Interviewer: The target is a MoaD/ThiS family protein from Thermodesulfobacteriota: MNVQIMCREHQFPPGTKFRAVVELIRQRLAEEPMIKAIKAKTGQDHIVFVLNGRIIREPAYDQTELQEGDDIRWVHPYFGG

The starting binder is an antibody Fv: VH: QVQLKESGPGLVAPSQSLSITCTVSGFSLTDYSVHWVRQPPGKGLEWLGVIDDGGDTGYNSALMSRLSINRDNSKSQVFLKLNSLQTDDTAIYYCARQDEDPLGAIAYWGQGTLVTVSA VL: DIQMTQSPASLSASVGETVTITCRASENIYMNLAWYQHKQGKSPQLLVYNLFIWGEGVPSRFSGSGSGTQFSLKINSLQPEDFGSYYCQHDHRSPWTFGGGTKLEIK

The predicted pose of the binder on its target:
């Protein structure tokens, strides 16, 4: 199925849970200096995931299957703009 | 449409330098990383190096003393240079584009160009 | 450098069979693993990236799995067009490396 992640299309196997996207993004960003610093200081990376315009959080990651045309975004934990 | 095309010398003598040009279209070099990969006859794929969207490079550890990658963004060209050629540098050479999103992969490949290193 | 060890080096199978190719990384690469198909005379083709996401136009009979240091590519219901060489490749950190390859021959 085709989903968009930050406006780029990716084809995931049917039945894939939103957890898979969370894990992929977190492990890809784990070595970013800002994320490393925040995680070292707070114990968490504070990445916020958005599915179809709505914030999605635990425990919904394991309860939400990806659907055709899903729009997935994430908000990086930045110091103000 | 994303396209990459390698242009190389075909035949080169040992101890000389190899220069290959990758001409790209359908994207800007300032937005994407370009990789170089080769395949010697009868052998597997070998990653050579990358030039990223910011112009920073990374190289295969075994080749880094002989290898350089440069680009000209205004001409949409990436250059591979390999010095002090040996006969085992004979290979098909590919350039390929990586997407820069967090999940990006090398999905767009050139057709490859055969370079033969022979006396 | 991260070394990718691929097995088997060669494999023969009949059309309709299911085959599995394995790849081991010398250190944890998390899910940063891609699989490529390479046929003689052609450019490499991305099959799977980030462990299990399909490349463009790739049939669903291909699937990737694993984590950490142990990975597999499974090809269900093998087709005549599936012969060729298969490579795993990590993109965890520079330098990137390919596995040694698996040559798949159809009986």
């Amino acid at each position: 199925m085709n989903v968009q992640i930050m406006c780029r299309e990716h084809q995931f196997p049917p039945g894939t849970k939103f957890r898979a996207v969370v894990e992929l993004i977190r492990q890809r960003l784990a070595e970013e200096p800002m994320i490393k610093a925040i995680k070292a200081k707070t114990g968490q990376d504070h990445i916020v995931f958005v599915l179809n315009g709505r914030i999605i959080r635990e425990p919904a990651y394991d309860q939400t299957e990806l659907q055709e045309g899903d729009d997935i975004r994430w908000v990086h934990p930045y110091f103000g703009g | 449409q994303v396209q990459l095309k390698e242009s190389g010398p075909g035949l080169v003598a040992p101890s000389q330098s190899l220069s290959i040009t990758c001409t790209v279209s359908g994207f800007s070099l300032t937005d994407y990383s370009v990789h170089w990969v080769r395949q010697p006859p009868g052998k597997g794929l070998e990653w050579l190096g990358v030039i990223d969207d910011g112009g920073d490079t990374g190289y295969n550890s075994a080749l880094m003393s002989r290898l350089s990658i440069n680009r000209d963004n205004s001409k949409s060209q990436v250059f591979l240079k390999l010095n002090s050629l040996q006969t085992d540098d004979t290979a098909i050479y590919y350039c390929a584009r990586q997407d820069e999103d967090p999940l990006g992969a090398i999905a767009y490949w050139g057709q490859g160009t055969l370079v033969t290193v022979s006396a | 450098d991260i070394q990718m060890t691929q097995s088997p080096a060669s494999l023969s199978a009949s059309v309709g069979e299911t085959v599995t190719i394995t790849c081991r990384a010398s250190e944890n690469i998390y899910m940063n693993l891609a699989w490529y198909q390479h046929k003689q005379g052609k450019s490499p083709q991305l099959l799977v990236y980030n462990l299990f996401i399909w490349g463009e136009g790739v049939p669903s009979r291909f699937s990737g799995s694993g984590s950490g240091t142990q990975f597999s590519l499974k090809i269900n219901s093998l087709q005549p067009e599936d012969f060729g060489s298969y490579y795993c490749q990590h993109d965890h950190r520079s330098p990137w490396t390919f596995g040694g390859g698996t040559k798949l021959e159809i009986k």

Where do they meet?

Designer: Mainly along the target's Arg8 to Phe12 strand and a helix bearing Leu24, Ile25, Gln27 and Arg28. H: and L: mark the binder's heavy and light chains, each numbered sequentially; target residues have no prefix. All structures and binding effects here are inferred by computation, not observed.

Interviewer: What does the first round, H:D99E/H:L103Y, do?

Designer: In CDR-H3, H:Asp99 grazes Arg8, while H:Leu103 nestles against His10, Leu24 and Ile25. The pair is predicted to destabilize the complex greatly, leaving no reliable pose. Tyrosine may be too bulky for the leucine's niche.

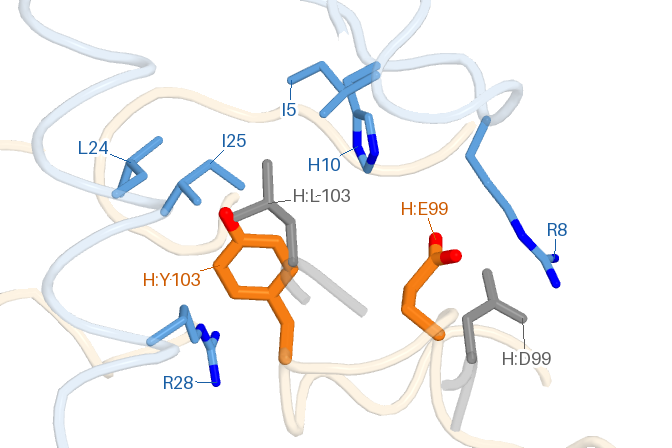
H:D99E/H:L103Y overlaid on the parent pose near Arg8, His10 and Leu24, with old side chains gray, new ones orange and target residues blue. Throughout, dashed lines are the polar contacts of just the one model drawn; only those that persist from model to model count as bonds in the text.

Interviewer: And H:D101N/H:L103Y?

Designer: The same leucine changes alongside H:Asp101, which rests against Arg8. Strong destabilization is again predicted, with no dependable placement. The shared tyrosine is suspect, though losing a negative charge beside arginine could contribute.

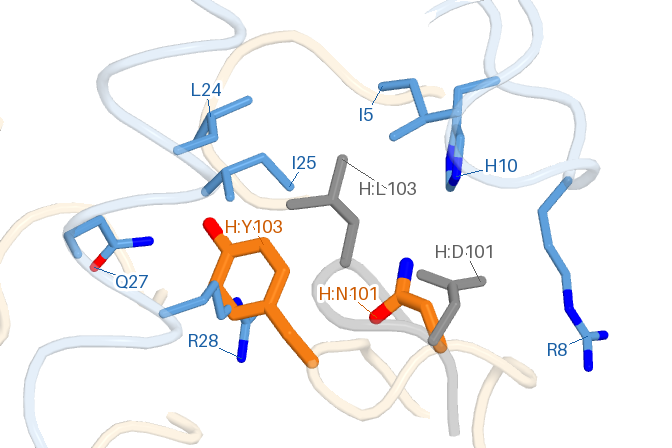
H:D101N/H:L103Y overlaid on the parent pose near Arg8, His10 and Ile25.

Interviewer: What about H:G58R?

Designer: H:Gly58, in CDR-H2, has no lasting target contact. The mutation is predicted to stabilize the complex and joins the parent sequence, the running best on which each round builds. Arginine makes no lasting contact either, so the interface doesn't explain the gain.

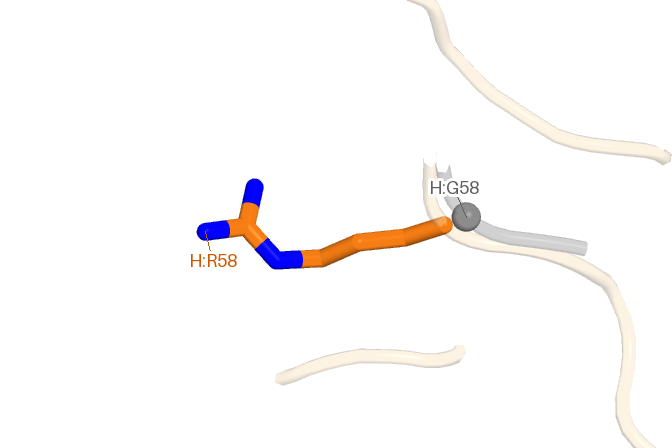
H:G58R, with no target residue close enough to show.

Interviewer: How does L:Y30W fare?

Designer: L:Tyr30, in CDR-L1, lies against Gln27. Tryptophan is predicted to destabilize the complex. It only brushes Gln27, perhaps because the larger ring fits poorly against the helix.

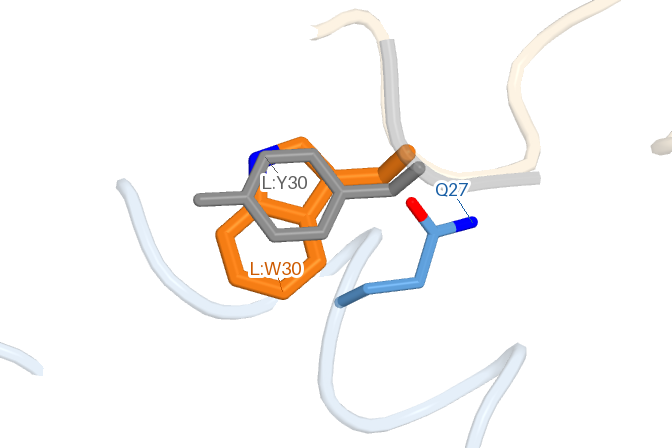
L:Y30W beside Gln27.

Interviewer: And H:R58K/H:P102H?

Designer: H:Arg58 is off the interface, whereas H:Pro102 touches Ile25 and has a backbone hydrogen bond with Arg28. The prediction is a much less stable complex, with no trustworthy pose. Proline's ring may be holding CDR-H3 in shape.

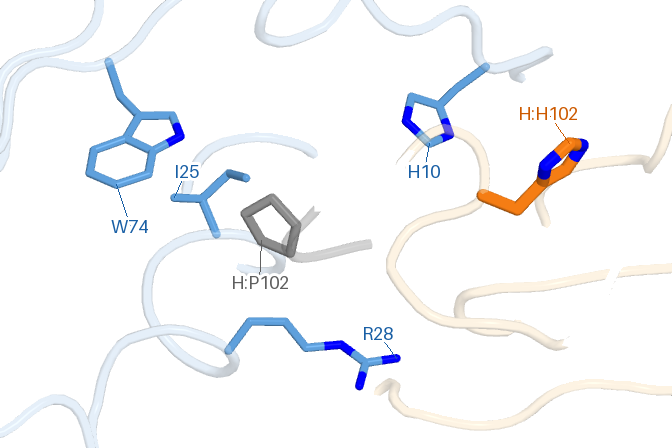
H:P102H overlaid on the parent pose near Ile25, Arg28 and Trp74.

Interviewer: What happens with L:Y30Q/L:F52I?

Designer: L:Tyr30 meets Gln27, and L:Phe52, in CDR-L2, covers Phe12, Pro13 and Ala20. Together the mutations are predicted to stabilize the complex, and both enter the parent sequence. Glutamine still meets Gln27, while isoleucine keeps only Phe12. Smaller side chains may settle more easily, but neither can be credited alone.

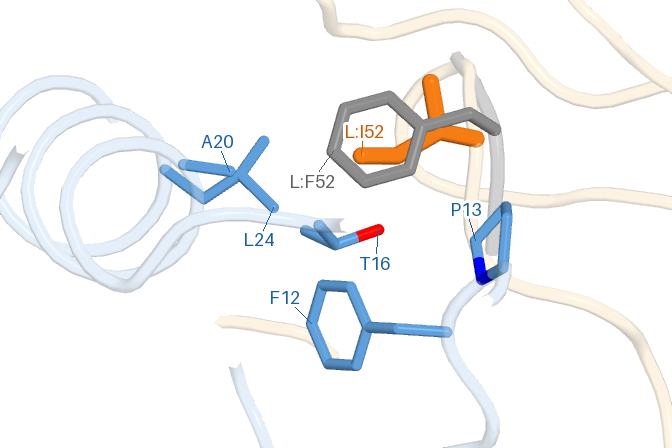
L:F52I near Phe12, Pro13 and Ala20.

Interviewer: And H:L103N/L:I52P?

Designer: H:Leu103 sits among His10, Leu24 and Ile25, and L:Ile52 against Phe12. This round is predicted to destabilize the complex severely, and the pose becomes uncertain. Polar asparagine probably suits that greasy patch badly, and proline may distort CDR-L2.

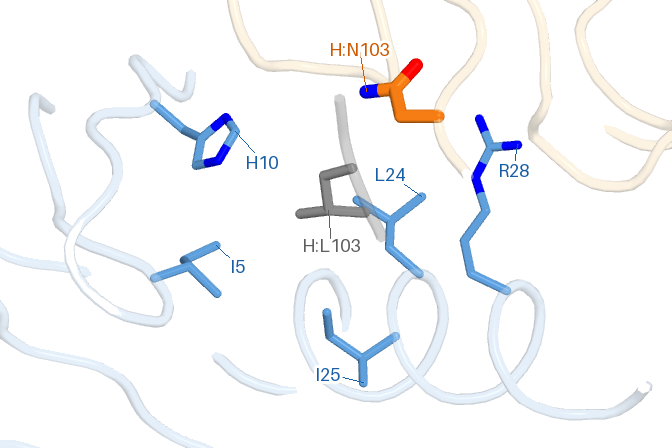
H:L103N overlaid on the parent pose near His10, Leu24 and Ile25.

Interviewer: What of H:P102S/L:I53L?

Designer: H:Pro102 leans on Arg28, with its backbone hydrogen bond, and L:Ile53 spans His10, Gln11 and Phe12. A large destabilization is predicted. Serine merely skims Arg28 and its surroundings, and leucine retains only Phe12. H:Asp101 gains a hydrogen bond to His10, but L:Asn32 loses one to Arg28. A looser loop and altered branching may both spoil the fit.

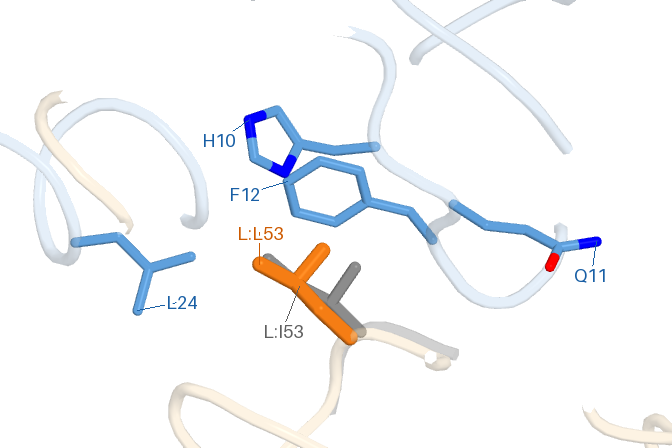
L:I53L beside His10, Gln11 and Phe12.

Interviewer: And H:Y32D/H:P102Y?

Designer: H:Tyr32, in CDR-H1, hydrogen-bonds to Arg8, while the proline engages Arg28. These mutations are predicted to destabilize the complex sharply. Aspartate makes no steady contact, and the new tyrosine lies on Leu29 and Trp74, apparently a poor exchange for the two arginine contacts.

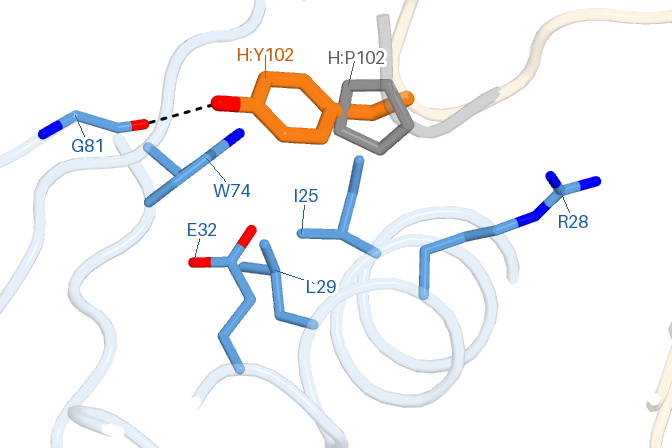
H:P102Y near Arg28, Leu29 and Trp74.

Interviewer: How about H:D101Q/L:N50W?

Designer: H:Asp101 touches Arg8; L:Asn50, in CDR-L2, rests on Leu24 and hydrogen-bonds to Arg28. Predicted stability falls steeply, with no convincing pose. Tryptophan may crowd the helix where asparagine fits.

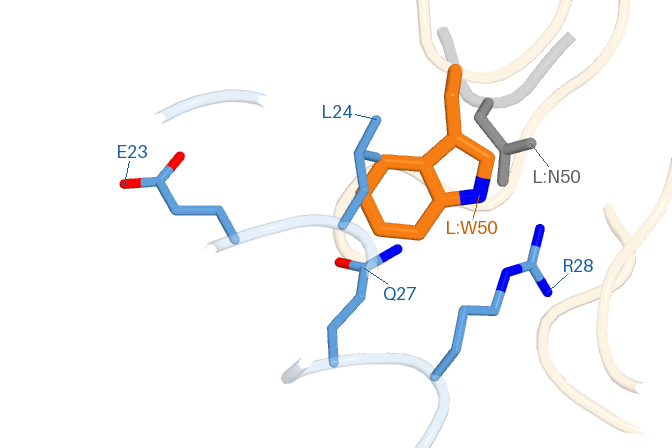
L:N50W overlaid on the parent pose near Leu24, Gln27 and Arg28.

Interviewer: And H:L103Q/L:Y49F?

Designer: The leucine contacts His10, Leu24 and Ile25, and framework residue L:Tyr49 both touches and hydrogen-bonds to His10. The pair is predicted to destabilize the complex heavily, leaving its geometry unresolved. Glutamine brings polarity to a hydrophobic patch and phenylalanine lacks the bonding hydroxyl; either could be responsible.

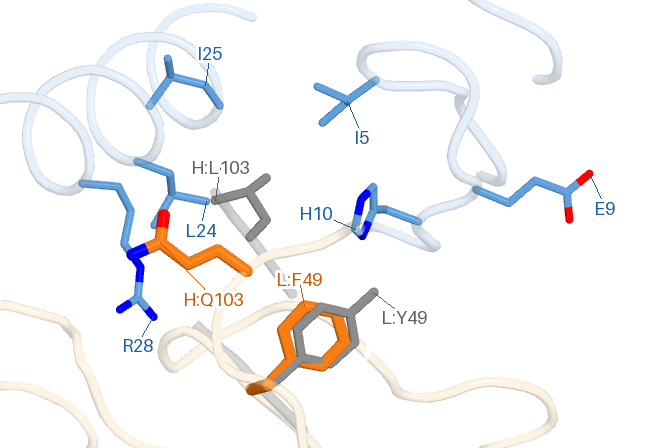
H:L103Q/L:Y49F overlaid on the parent pose near His10, Leu24 and Ile25.

Interviewer: What does H:D101E/L:N32S do?

Designer: H:Asp101 lies against Arg8, while L:Asn32, in CDR-L1, hydrogen-bonds to Gln27 and Arg28 and presses on the latter. The combination is predicted to stabilize the complex and passes into the parent sequence. Glutamate keeps Arg8 and adds a hydrogen bond to His10; serine bonds only to Gln27. Glutamate's longer reach may help, as may extra room around Arg28.

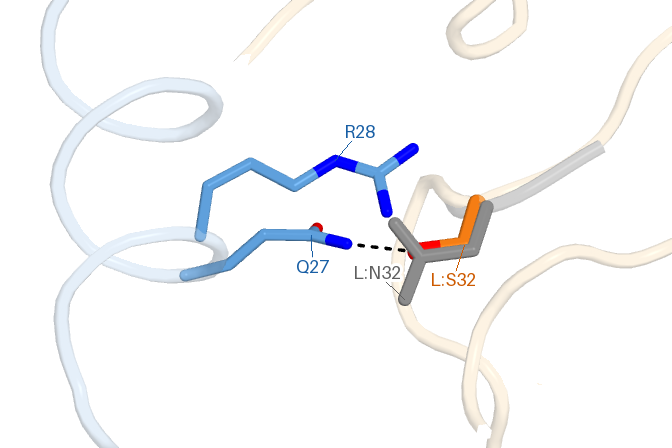
L:N32S beside Gln27 and Arg28.

Interviewer: And L:Q30N?

Designer: L:Gln30 rests against Gln27. Predicted stability is essentially unchanged, so glutamine stays. The shorter asparagine hardly reaches Gln27, suggesting that this contact contributes little.

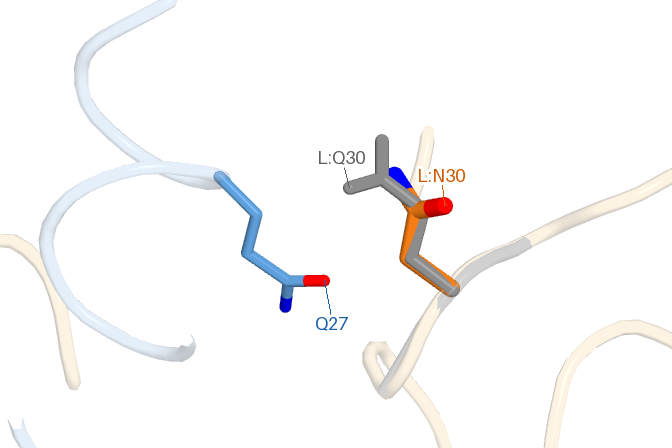
L:Q30N beside Gln27.

Interviewer: What about L:M31V/L:N50W?

Designer: Both old residues touch Leu24. L:Met31 also has a backbone hydrogen bond with Gln27, and L:Asn50 bonds to Arg28. The complex is predicted to be greatly destabilized, with no reliable arrangement. Tryptophan's bulk is again suspect, although valine may also fall short of Leu24.

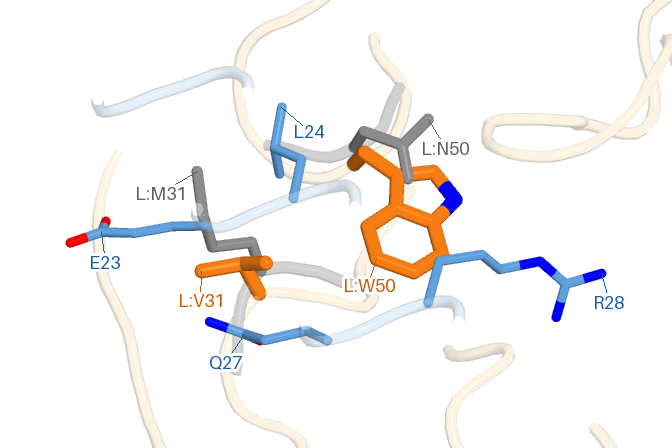
L:M31V/L:N50W near Leu24, Gln27 and Arg28.

Interviewer: And L:N50I alone?

Designer: This isolates the asparagine that meets Leu24 and Arg28. Isoleucine is predicted to destabilize the complex severely, and no clear pose emerges. Its side chain is modest in size but cannot hydrogen-bond, so polarity toward Arg28 probably matters here.

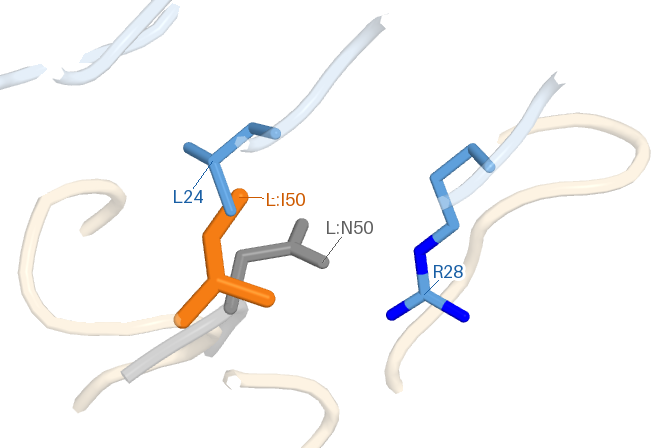
L:N50I overlaid on the parent pose near Leu24 and Arg28.

Interviewer: How does L:S32E/L:W54L fare?

Designer: L:Ser32 bonds to Gln27. L:Trp54, in CDR-L2, covers Gln11 through Pro14 and pairs backbone to backbone with Gln11. The mutations are predicted to destabilize the complex. Glutamate gains packing and a salt bridge with Arg28, while leucine keeps the backbone bond but touches only Gln11. Losing the broad aromatic surface, the Gln27 bond or both seems to outweigh the new charge pair.

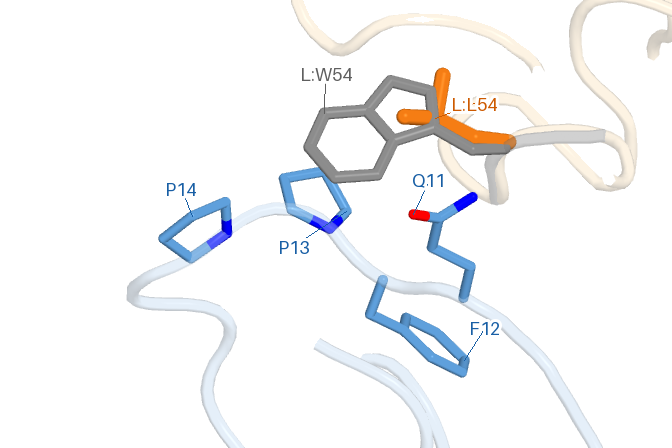
L:W54L beside Gln11, Phe12, Pro13 and Pro14.

Interviewer: And L:I29L/L:Y49F?

Designer: L:Ile29, in CDR-L1, grazes Gln27, and L:Tyr49 holds His10 through packing and a hydrogen bond. Strong destabilization is predicted. Leucine gains a backbone hydrogen bond with Gln27, but phenylalanine scarcely meets His10. L:Ile53 also loses His10 and Gln11, and H:Pro102 loses Trp74. The hydroxyl may help seat the binder along the strand.

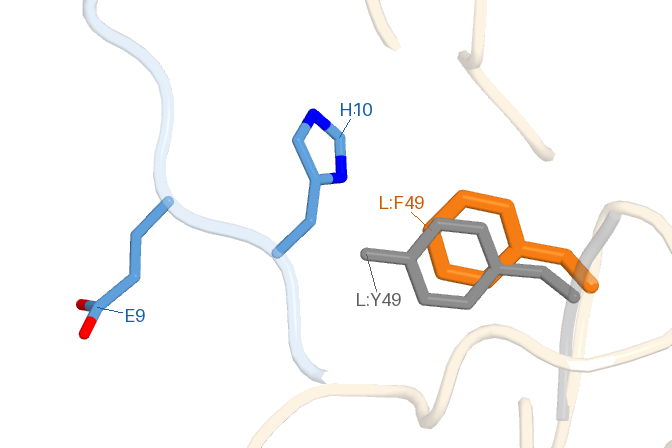
L:Y49F beside Glu9 and His10.

Interviewer: Which design comes out best?

Designer: The one carrying H:G58R/H:D101E/L:Y30Q/L:N32S/L:F52I, predicted to form a far more stable complex than the start, with a confidently modelled interface: VH: QVQLKESGPGLVAPSQSLSITCTVSGFSLTDYSVHWVRQPPGKGLEWLGVIDDGGDTRYNSALMSRLSINRDNSKSQVFLKLNSLQTDDTAIYYCARQDEEPLGAIAYWGQGTLVTVSA VL: DIQMTQSPASLSASVGETVTITCRASENIQMSLAWYQHKQGKSPQLLVYNLIIWGEGVPSRFSGSGSGTQFSLKINSLQPEDFGSYYCQHDHRSPWTFGGGTKLEIK

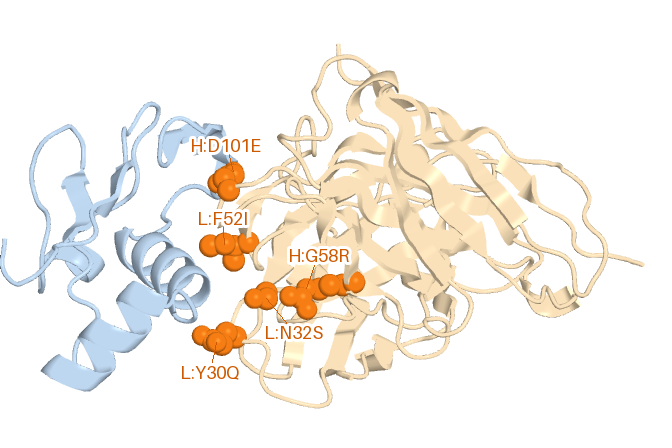
The final complex, target pale blue and binder pale orange, with side chains that differ from the start as orange spheres.

Interviewer: So what does this target want?

Designer: Around the helix, the predictions favor hydrophobic H:Leu103 and L:Met31 on Leu24, with Arg28 held by rigid H:Pro102, small polar L:Asn50 and a salt bridge from L:Asp91, which no round varies. Along the strand, they favor hydrogen bonds to His10 from L:Tyr49 and H:Glu101, branched L:Ile52 and L:Ile53 on Phe12, and broad L:Trp54 reaching the prolines. Modest polar residues, L:Gln30 and L:Ser32, suit Gln27.

They disfavor hydrophobic replacements for L:Asn50 and tryptophan in place of L:Gln30. Replacing H:Pro102, making H:Leu103 bulky or polar, shrinking L:Trp54 or removing the L:Tyr49 hydroxyl also looks costly, although that evidence comes only from paired mutations.